Shaping a minibinder against a bacterial glutathione transferase

A phenylalanine, its aromatic ring carried on a loop early in the chain, is the landmark of this site on the glutathione transferase of Steroidobacter agaridevorans. The binder is a helical protein of 76 residues. Every structure and outcome described here is computed, and none has been measured.

Target sequence: MKLYGHFISVTTLQVVTLLCAKNHRAELVIVDVFAREQKKPQHLARHPFGHIPVIEDDGFWLYETHAILRYLDARLPGPLHSPTVLRDRARMDQWLCIEQNYLVPAAKKIMARDYAKMMGQPDPGEGIVEAGKRELPVALDQFGAWIANKPYVAGDTFSLADICWWAMLRQMSQMKPLDDSRILPWWTRVDGRTECRQAVEILASADPGPRL

Starting binder: MVTLKEIAENLLEILEEDGLDNNKDVIKKFKILAKLAEENSDDPKIQRKIAKLIYEIIKSSGFSGIAALFQFAISD

Structure prediction before any mutation:
């Protein structure tokens, strides 16, 4: 199995965290995002939207992080991180959708002008940044209200929703999501897990070197 | 299409606007990156050094806005 990713990618961290939870080894193939390798024809044939991560498993190519996580959780031996109880699984799926549709887009909007400037792209304007600044607090408040008195997002068991929210909030420190007293206990619990520590260390120890 | 040099120059502008960390290693790497970007070299060895410096600055930033920018740009 090959994982096409990068050590700075939060979504690569999400996949590596699940692999650690499964005690599984994959070959980490570094995509040189600073040389824009993800936008070149070879990678566009693997991910038509020019993003990471991508997996290859015995000739099976798959992109979209949430799809990758669900595939690997079912495919690999070891404990399931998708609840078997229907309503707990529905909560996992709900909060995976909220992360993808409300959390990540709001954060992207806040960073949109700085990203465009870095990439030499046209300024998307202040309106998109203002929209993100209105949307992000709503997503974080809904998560805070949900997680305040729960050990994990889907209830009593650690799941794919915890992996995705933990990794994403870990990256959003400048937006101060961990200043919320409802979120911090859950985040500290998840961050202290062996698989989360191992995944952070694996990516921290990666030395891709730039490829030009 | 944006070049690696253009990315480096734009990153330097963002860091100057947001302020530098008090991390001496980040400040040192920032100064080296600024010098190499000013030289405007097409030499593959220089471009590889620019890419490595961008990577090391972002790695050292942790939860900085610069790391967030790259993660949102490259991630699903």
């Amino acid at each position: 199995m090959k994982l096409y990713g990068h050590f700075i990618s939060v979504t690569t961290l999400q996949v590596v965290t699940l692999l650690c939870a499964k005690n599984h080894r994959a070959e980490l193939v570094i995509v040189d995002v600073f040389a824009r390798e993800q936008k070149k024809p070879q990678h566009l044939a693997r991910h038509p939207f020019g993003h990471i991560p991508v997996i290859e498993d015995d000739g099976f190519w798959l992109y979209e992080t949430h799809a990758i996580l669900r595939y690997l959780d079912a495919r690999l031996p070891g404990p399931l991180h998708s609840p078997t109880v229907l309503r707990d699984r529905a909560r996992m799926d709900q909060w995976l959708c909220i992360e993808q549709n409300y959390l990540v887009p709001a954060a992207k909007k806040i960073m949109a002008r700085d990203y465009a400037k870095m990439m030499g792209q046209p300024d998307p304007g202040e309106g998109i940044v203002e929209a993100g600044k209105r949307e992000l607090p709503v997503a974080l408040d809904q998560f805070g209200a949900w997680i305040a008195n729960k050990p994990y997002v889907a209830g009593d068991t650690f799941s794919l929703a915890d992996i995705c929210w933990w990794a994403m909030l870990r990256q959003m420190s400048q937006m101060k999501p961990l200043d919320d007293s409802r979120i911090l206990p859950w985040w500290t619990r998840v961050d202290g897990r062996t698989e989360c520590r191992q995944a952070v260390e694996i990516l921290a120890s990666a030395d891709p070197g730039p490829r030009l | 299409m944006v070049t690696l040099k253009e990315i480096a120059e734009n990153l330097l502008e963002i860091l100057e606007e947001d302020g530098l960390d008090n991390n001496k290693d980040v400040i040192k790497k920032f100064k080296i990156l600024a010098k190499l970007a000013e030289e405007n070299s097409d030499d593959p060895k220089i471009q590889r050094k620019i890419a490595k410096l961008i990577y090391e600055i972002i790695k050292s930033s942790g939860f900085s806005g610069i790391a967030a920018l790259f993660q949102f740009a490259i991630s699903d």

Each trial mutates the baseline, the best binder so far. The first baseline is the starting binder, which has no reliably modelled position on the target.

Trial 1 makes Phe63Met + Asp76Leu, both in binder loops and neither with known contacts. Adding the pair should make no difference to predicted binding. The binder's placement remains uncertain, and the baseline stands.

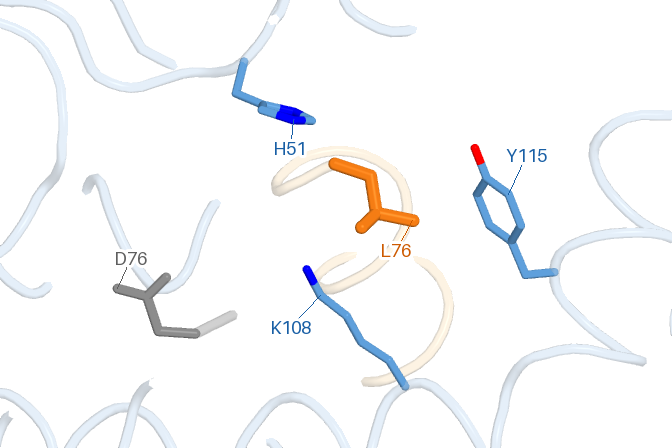
Asp76Leu near target His51, Lys108 and Tyr115, with the old binder laid onto the new pose; the old side chain is gray, the new one orange and the target blue. Only one of the repeated predictions is pictured each time, with dashes for its possible hydrogen bonds; a bond that most other predictions lack is treated as absent in the text.

Trial 2 makes Gln47Arg in helix 3, where the glutamine has no assignable partner. Following this mutation, the complex is predicted to be about equally stable. The added positive charge does not settle the binder in place and is not kept.

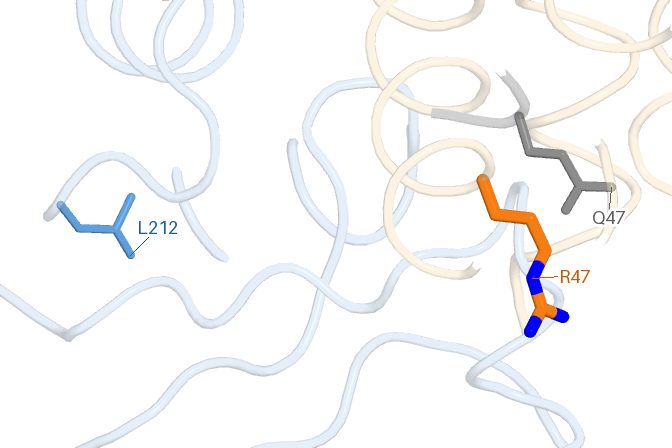
Gln47Arg beside target Leu212.

Trial 3 makes Asn10Leu + Ile74Lys, in helices 1 and 4, again without known contacts. The variant is expected to bind less avidly than the baseline and is dropped. With neither complex reliably modelled, contacts cannot explain the loss.

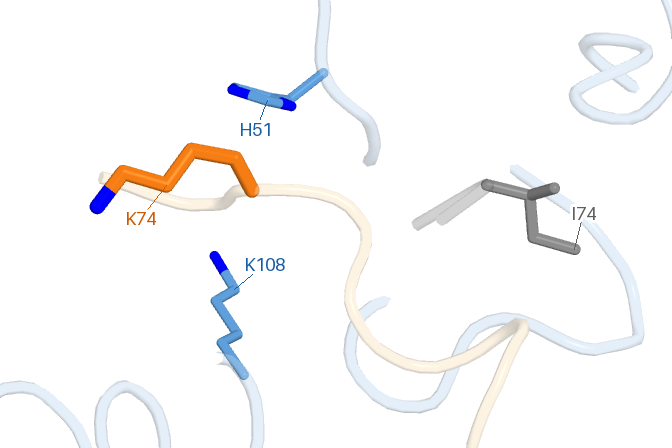
Ile74Lys near target His51 and Lys108, with the old binder laid onto the new pose.

Trial 4 makes Val2Ile + Asn10Glu + Pro44Arg + Phe72Trp, spanning the opening loop and helices 1, 3 and 4 of the still unplaced binder. Versus the baseline, this combination is predicted to bind worse. No dependable pose emerges and no single mutation can be blamed, so all are discarded.

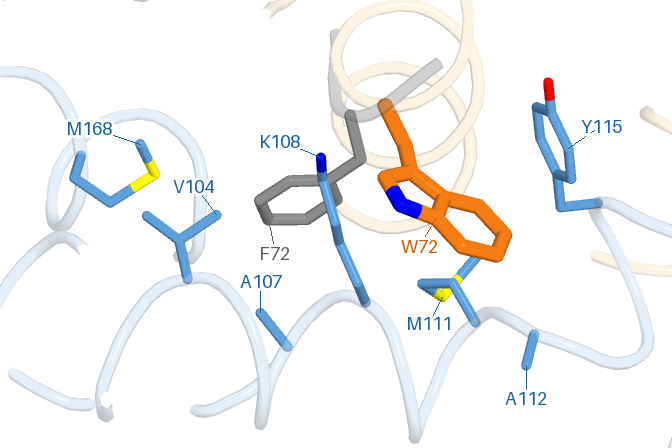
Phe72Trp among target Lys108, Met111, Tyr115 and Met168.

Trial 5 makes Gln71Phe in helix 4, where the glutamine's neighbors are uncertain. The predicted effect on binding is neutral. The aromatic ring fails to anchor the binder, and Gln71 stays.

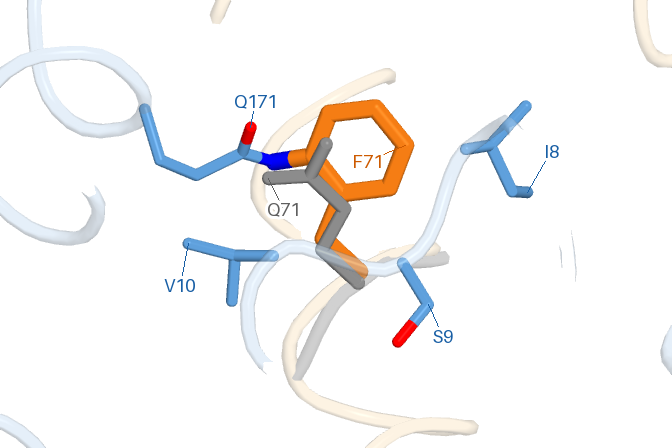
Gln71Phe near target Ile8, Ser9, Val10 and Gln171.

Trial 6 makes Glu6Ser in helix 1, replacing a glutamate with no established contact. Against the baseline, it wins on predicted binding, and it is carried forward. The binder now takes a credible pose, although Ser6 only grazes target Met118. So light a touch hardly explains the gain; removing a long, charged side chain may let helix 1 approach this nonpolar surface.

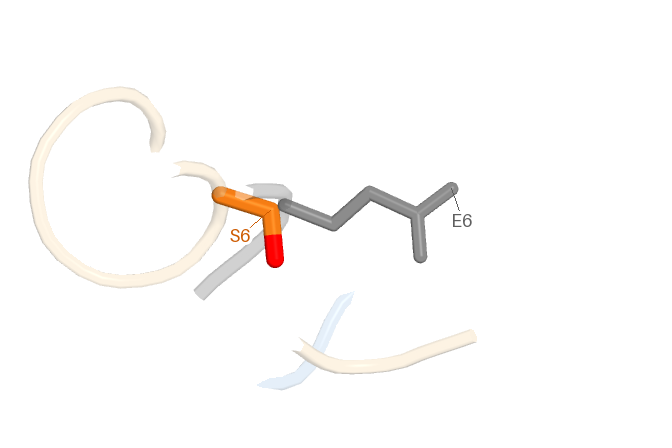
Glu6Ser, with no target residue close enough to be drawn.

Trial 7 makes Leu4Phe in helix 1, where the leucine rests against the landmark, target Phe34. Adding this mutation is expected to make binding weaker, so Leu4 stays. The new ring still meets Phe34, and binder Asp76 gains contact with target Tyr115, but binder Ile7 leaves target Met119. The extra bulk may nudge helix 1 out of place.

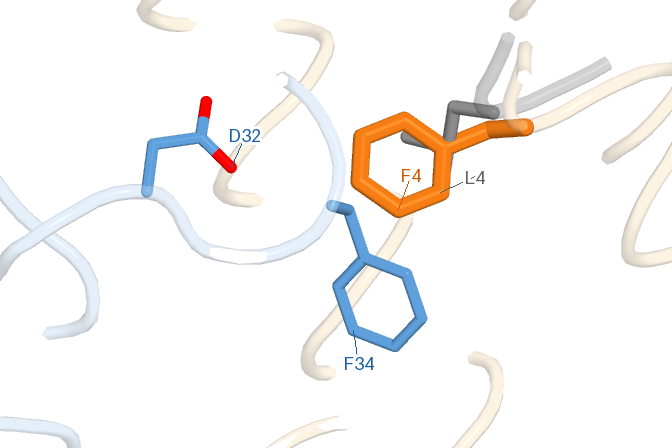
Leu4Phe beside target Asp32 and Phe34.

Trial 8 makes Tyr55Asp + Phe72Leu. Tyr55, in helix 3, lies against target Ile8, while Phe72, in helix 4, nestles among target Lys108, Met111, Met168 and Gln171. Following these mutations, the modelled complex is far less stable, and both are rejected. The binder loses its defined pose. Putting a charge beside Ile8 and shrinking the group between the methionines could each be costly, but the trial cannot separate them.

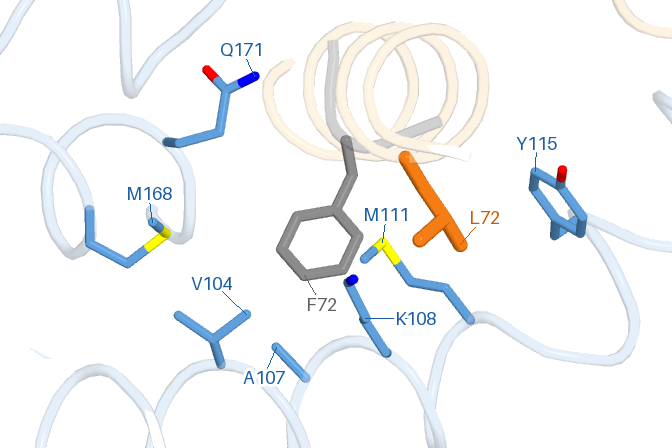
Phe72Leu among target Lys108, Met111, Met168 and Gln171.

Trial 9 makes Arg48Leu + Gln71Glu. Arg48, in helix 3, forms a salt bridge with target Asp32, and Gln71 touches target Ile8 and Gln171. The variant is predicted to bind more avidly and becomes the baseline. Leu48 gives up the salt bridge but lies against target Ile30, Asp32 and Pro208, while Glu71 keeps the glutamine's partners. Binder Ala68, Phe70 and Ala73 also gain contacts with target Met111, Met118 and Phe34, respectively. Broader nonpolar packing may outweigh the lost ion pair, though the credit belongs to both mutations together.

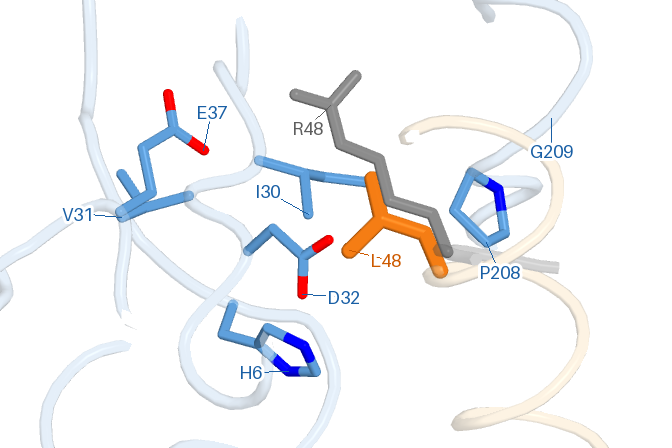
Arg48Leu near target Ile30, Asp32 and Pro208.

Trial 10 makes Tyr55Phe, removing only the hydroxyl from the ring that meets target Ile8. Versus the baseline, it is expected to bind worse, so Tyr55 stays. The ring still reaches Ile8, but binder Glu13, Phe70 and Glu71 lose contacts with target Lys117, Met118 and Ile8, respectively. The hydroxyl has no identified hydrogen bond to the target, so its apparent value is unexplained.

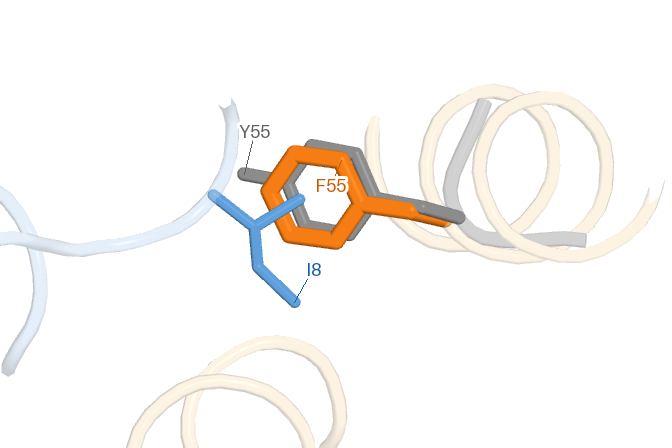
Tyr55Phe beside target Ile8.

Trial 11 makes Val2Ile + Phe70Met. Val2, in the opening loop, touches target Met119, and Phe70, in helix 4, touches target Ile8, Phe34 and Met118. The predicted effect on binding is favorable, and both are kept. Ile2 reaches target Arg36 as well as Met119, while Met70 retains only Phe34. Binder Glu71 loses its contact with target Ile8, and binder Ser75 and Asp76 lose backbone hydrogen bonds with target His51 and Lys39. Isoleucine's reach or methionine's flexibility may improve the fit, but the contacts alone do not explain the gain.

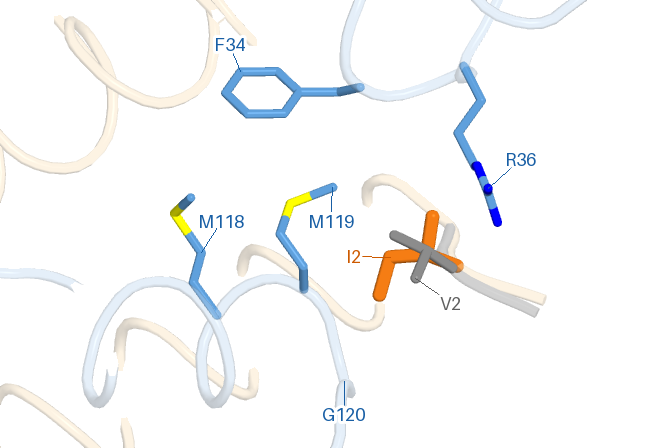
Val2Ile near target Phe34, Arg36 and Met119.

Trial 12 makes Lys52Glu + Glu71Leu. Lys52, in helix 3, lies along target Phe7 and hydrogen-bonds to the backbone of target Ala204 and Ala206; Glu71 touches target Gln171. Against the baseline, the pair loses heavily on computed binding and is dropped. No reliable pose survives. Lysine can donate hydrogen bonds to backbone carbonyls and glutamate cannot, which makes the charge reversal a plausible cause, although Leu71 may contribute.

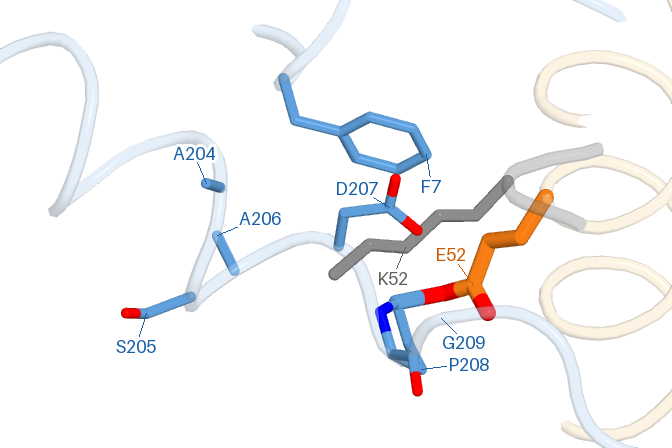
Lys52Glu near target Phe7, Ala204, Ala206 and Asp207.

Trial 13 makes Ile74Ala in helix 4, where the isoleucine touches target His6, Ile8, Ser9, Val33 and Phe34. Adding this mutation is predicted to make binding tighter, and it joins the baseline. Ala74 keeps His6, Ile8 and Ser9 while releasing Val33 and Phe34. The branched side chain probably crowds this spot, and a methyl group may let the helix sit more comfortably.

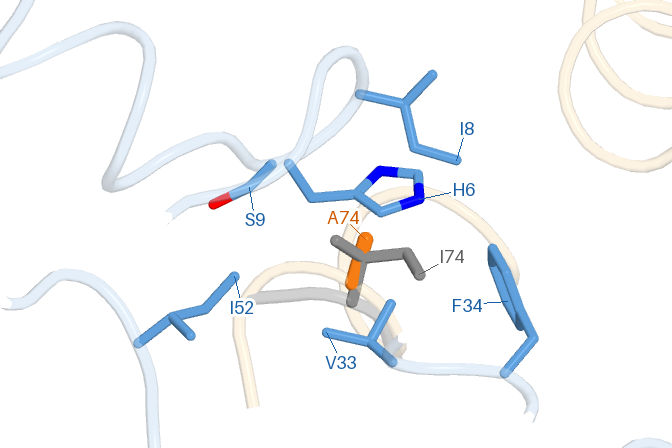
Ile74Ala among target His6, Ile8, Ser9, Val33 and Phe34.

Trial 14 makes Ile2Leu + Lys59Ala + Leu69Val + Asp76Gln. Ile2 touches target Arg36 and Met119, and Lys59, in helix 3, sits near the like-charged target Arg170. Leu69, in helix 4, rests on target Met111, Asp114, Tyr115 and Met118, and the backbone of Asp76 hydrogen-bonds to target His51 in this baseline. Following these mutations, the complex is predicted to be far less stable, so none is kept. The pose becomes uncertain. Shortening the well-packed Leu69 is one possible cause, and any benefit from removing the repulsion is hidden.

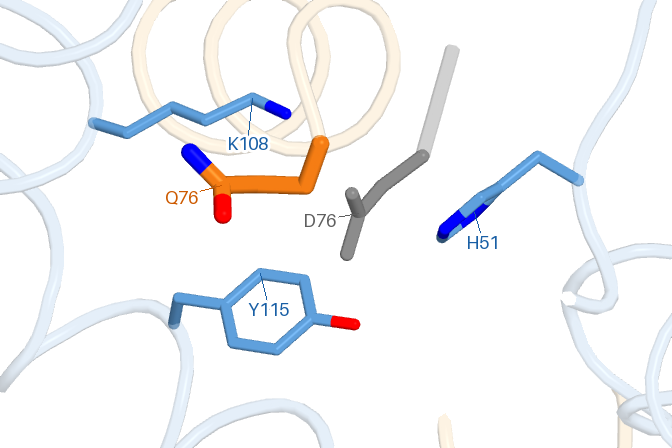
Asp76Gln near target His51, Lys108 and Tyr115, with the variant laid onto the earlier design's pose.

Trial 15 makes Met1Ser + Glu13Asp + Ile14Leu + Asp18His, in the opening loop and helix 1. Met1 and Asp18 have no lasting target contact, Glu13 touches target Lys117, and Ile14 touches target Lys117 and Met118. The variant is expected to bind more avidly and becomes the baseline. Ser1 remains free and Asp13 only brushes Lys117, but Leu14 adds target Asp114 to its partners, and His18 hydrogen-bonds to that aspartate. Exchanging an acid for a hydrogen-bond donor there may help, although no mutation is tested alone. The gain comes despite binder Glu17 approaching the like-charged Asp114 and binder Ile46 leaving target Pro210.

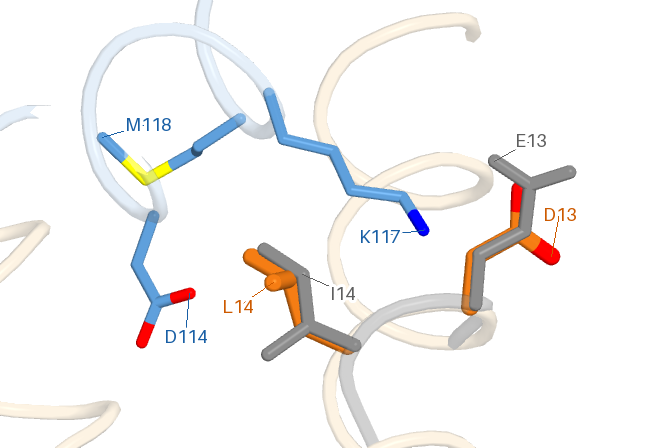
Ile14Leu and Glu13Asp near target Asp114, Lys117 and Met118.

The best design therefore carries Met1Ser + Val2Ile + Glu6Ser + Glu13Asp + Ile14Leu + Asp18His + Arg48Leu + Phe70Met + Gln71Glu + Ile74Ala. It has a confidently modelled interface and is predicted to bind far better than the starting binder.

Final binder: SITLKSIAENLLDLLEEHGLDNNKDVIKKFKILAKLAEENSDDPKIQLKIAKLIYEIIKSSGFSGIAALMEFAASD

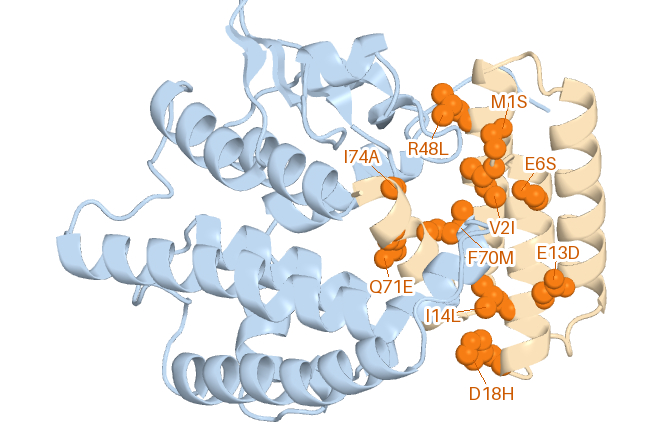
The whole final complex, with the target pale blue, the binder pale orange and side chains that differ from the start as orange spheres.

The predictions favor a binder that covers this target's nonpolar patches with carefully sized side chains. Binder Ile7, Ala51, Met70 and Ala73 surround target Phe34, while Ile2, Leu11, Leu14, Leu69 and Phe72 cover the target's methionine-rich helical surface. Binder Leu48 bridges target Ile30 and Pro208. Single mutations give the firmest guidance: serine over glutamate at binder position 6, leucine over phenylalanine at 4, tyrosine over phenylalanine at 55, and alanine over isoleucine at 74.

Polar groups complete the modelled interface. Binder Asn10 and Lys52 hydrogen-bond to the target backbone, His18 to target Asp114, and Ser75 to target Ser9 and Val10, while binder Glu17 and Lys49 pair with target Lys117 and Asp207. The predictions discourage extra bulk at binder positions 4 and 74. They also warn against acids at 52 and 55 and smaller side chains at 69 and 72, though these were tried only alongside other mutations.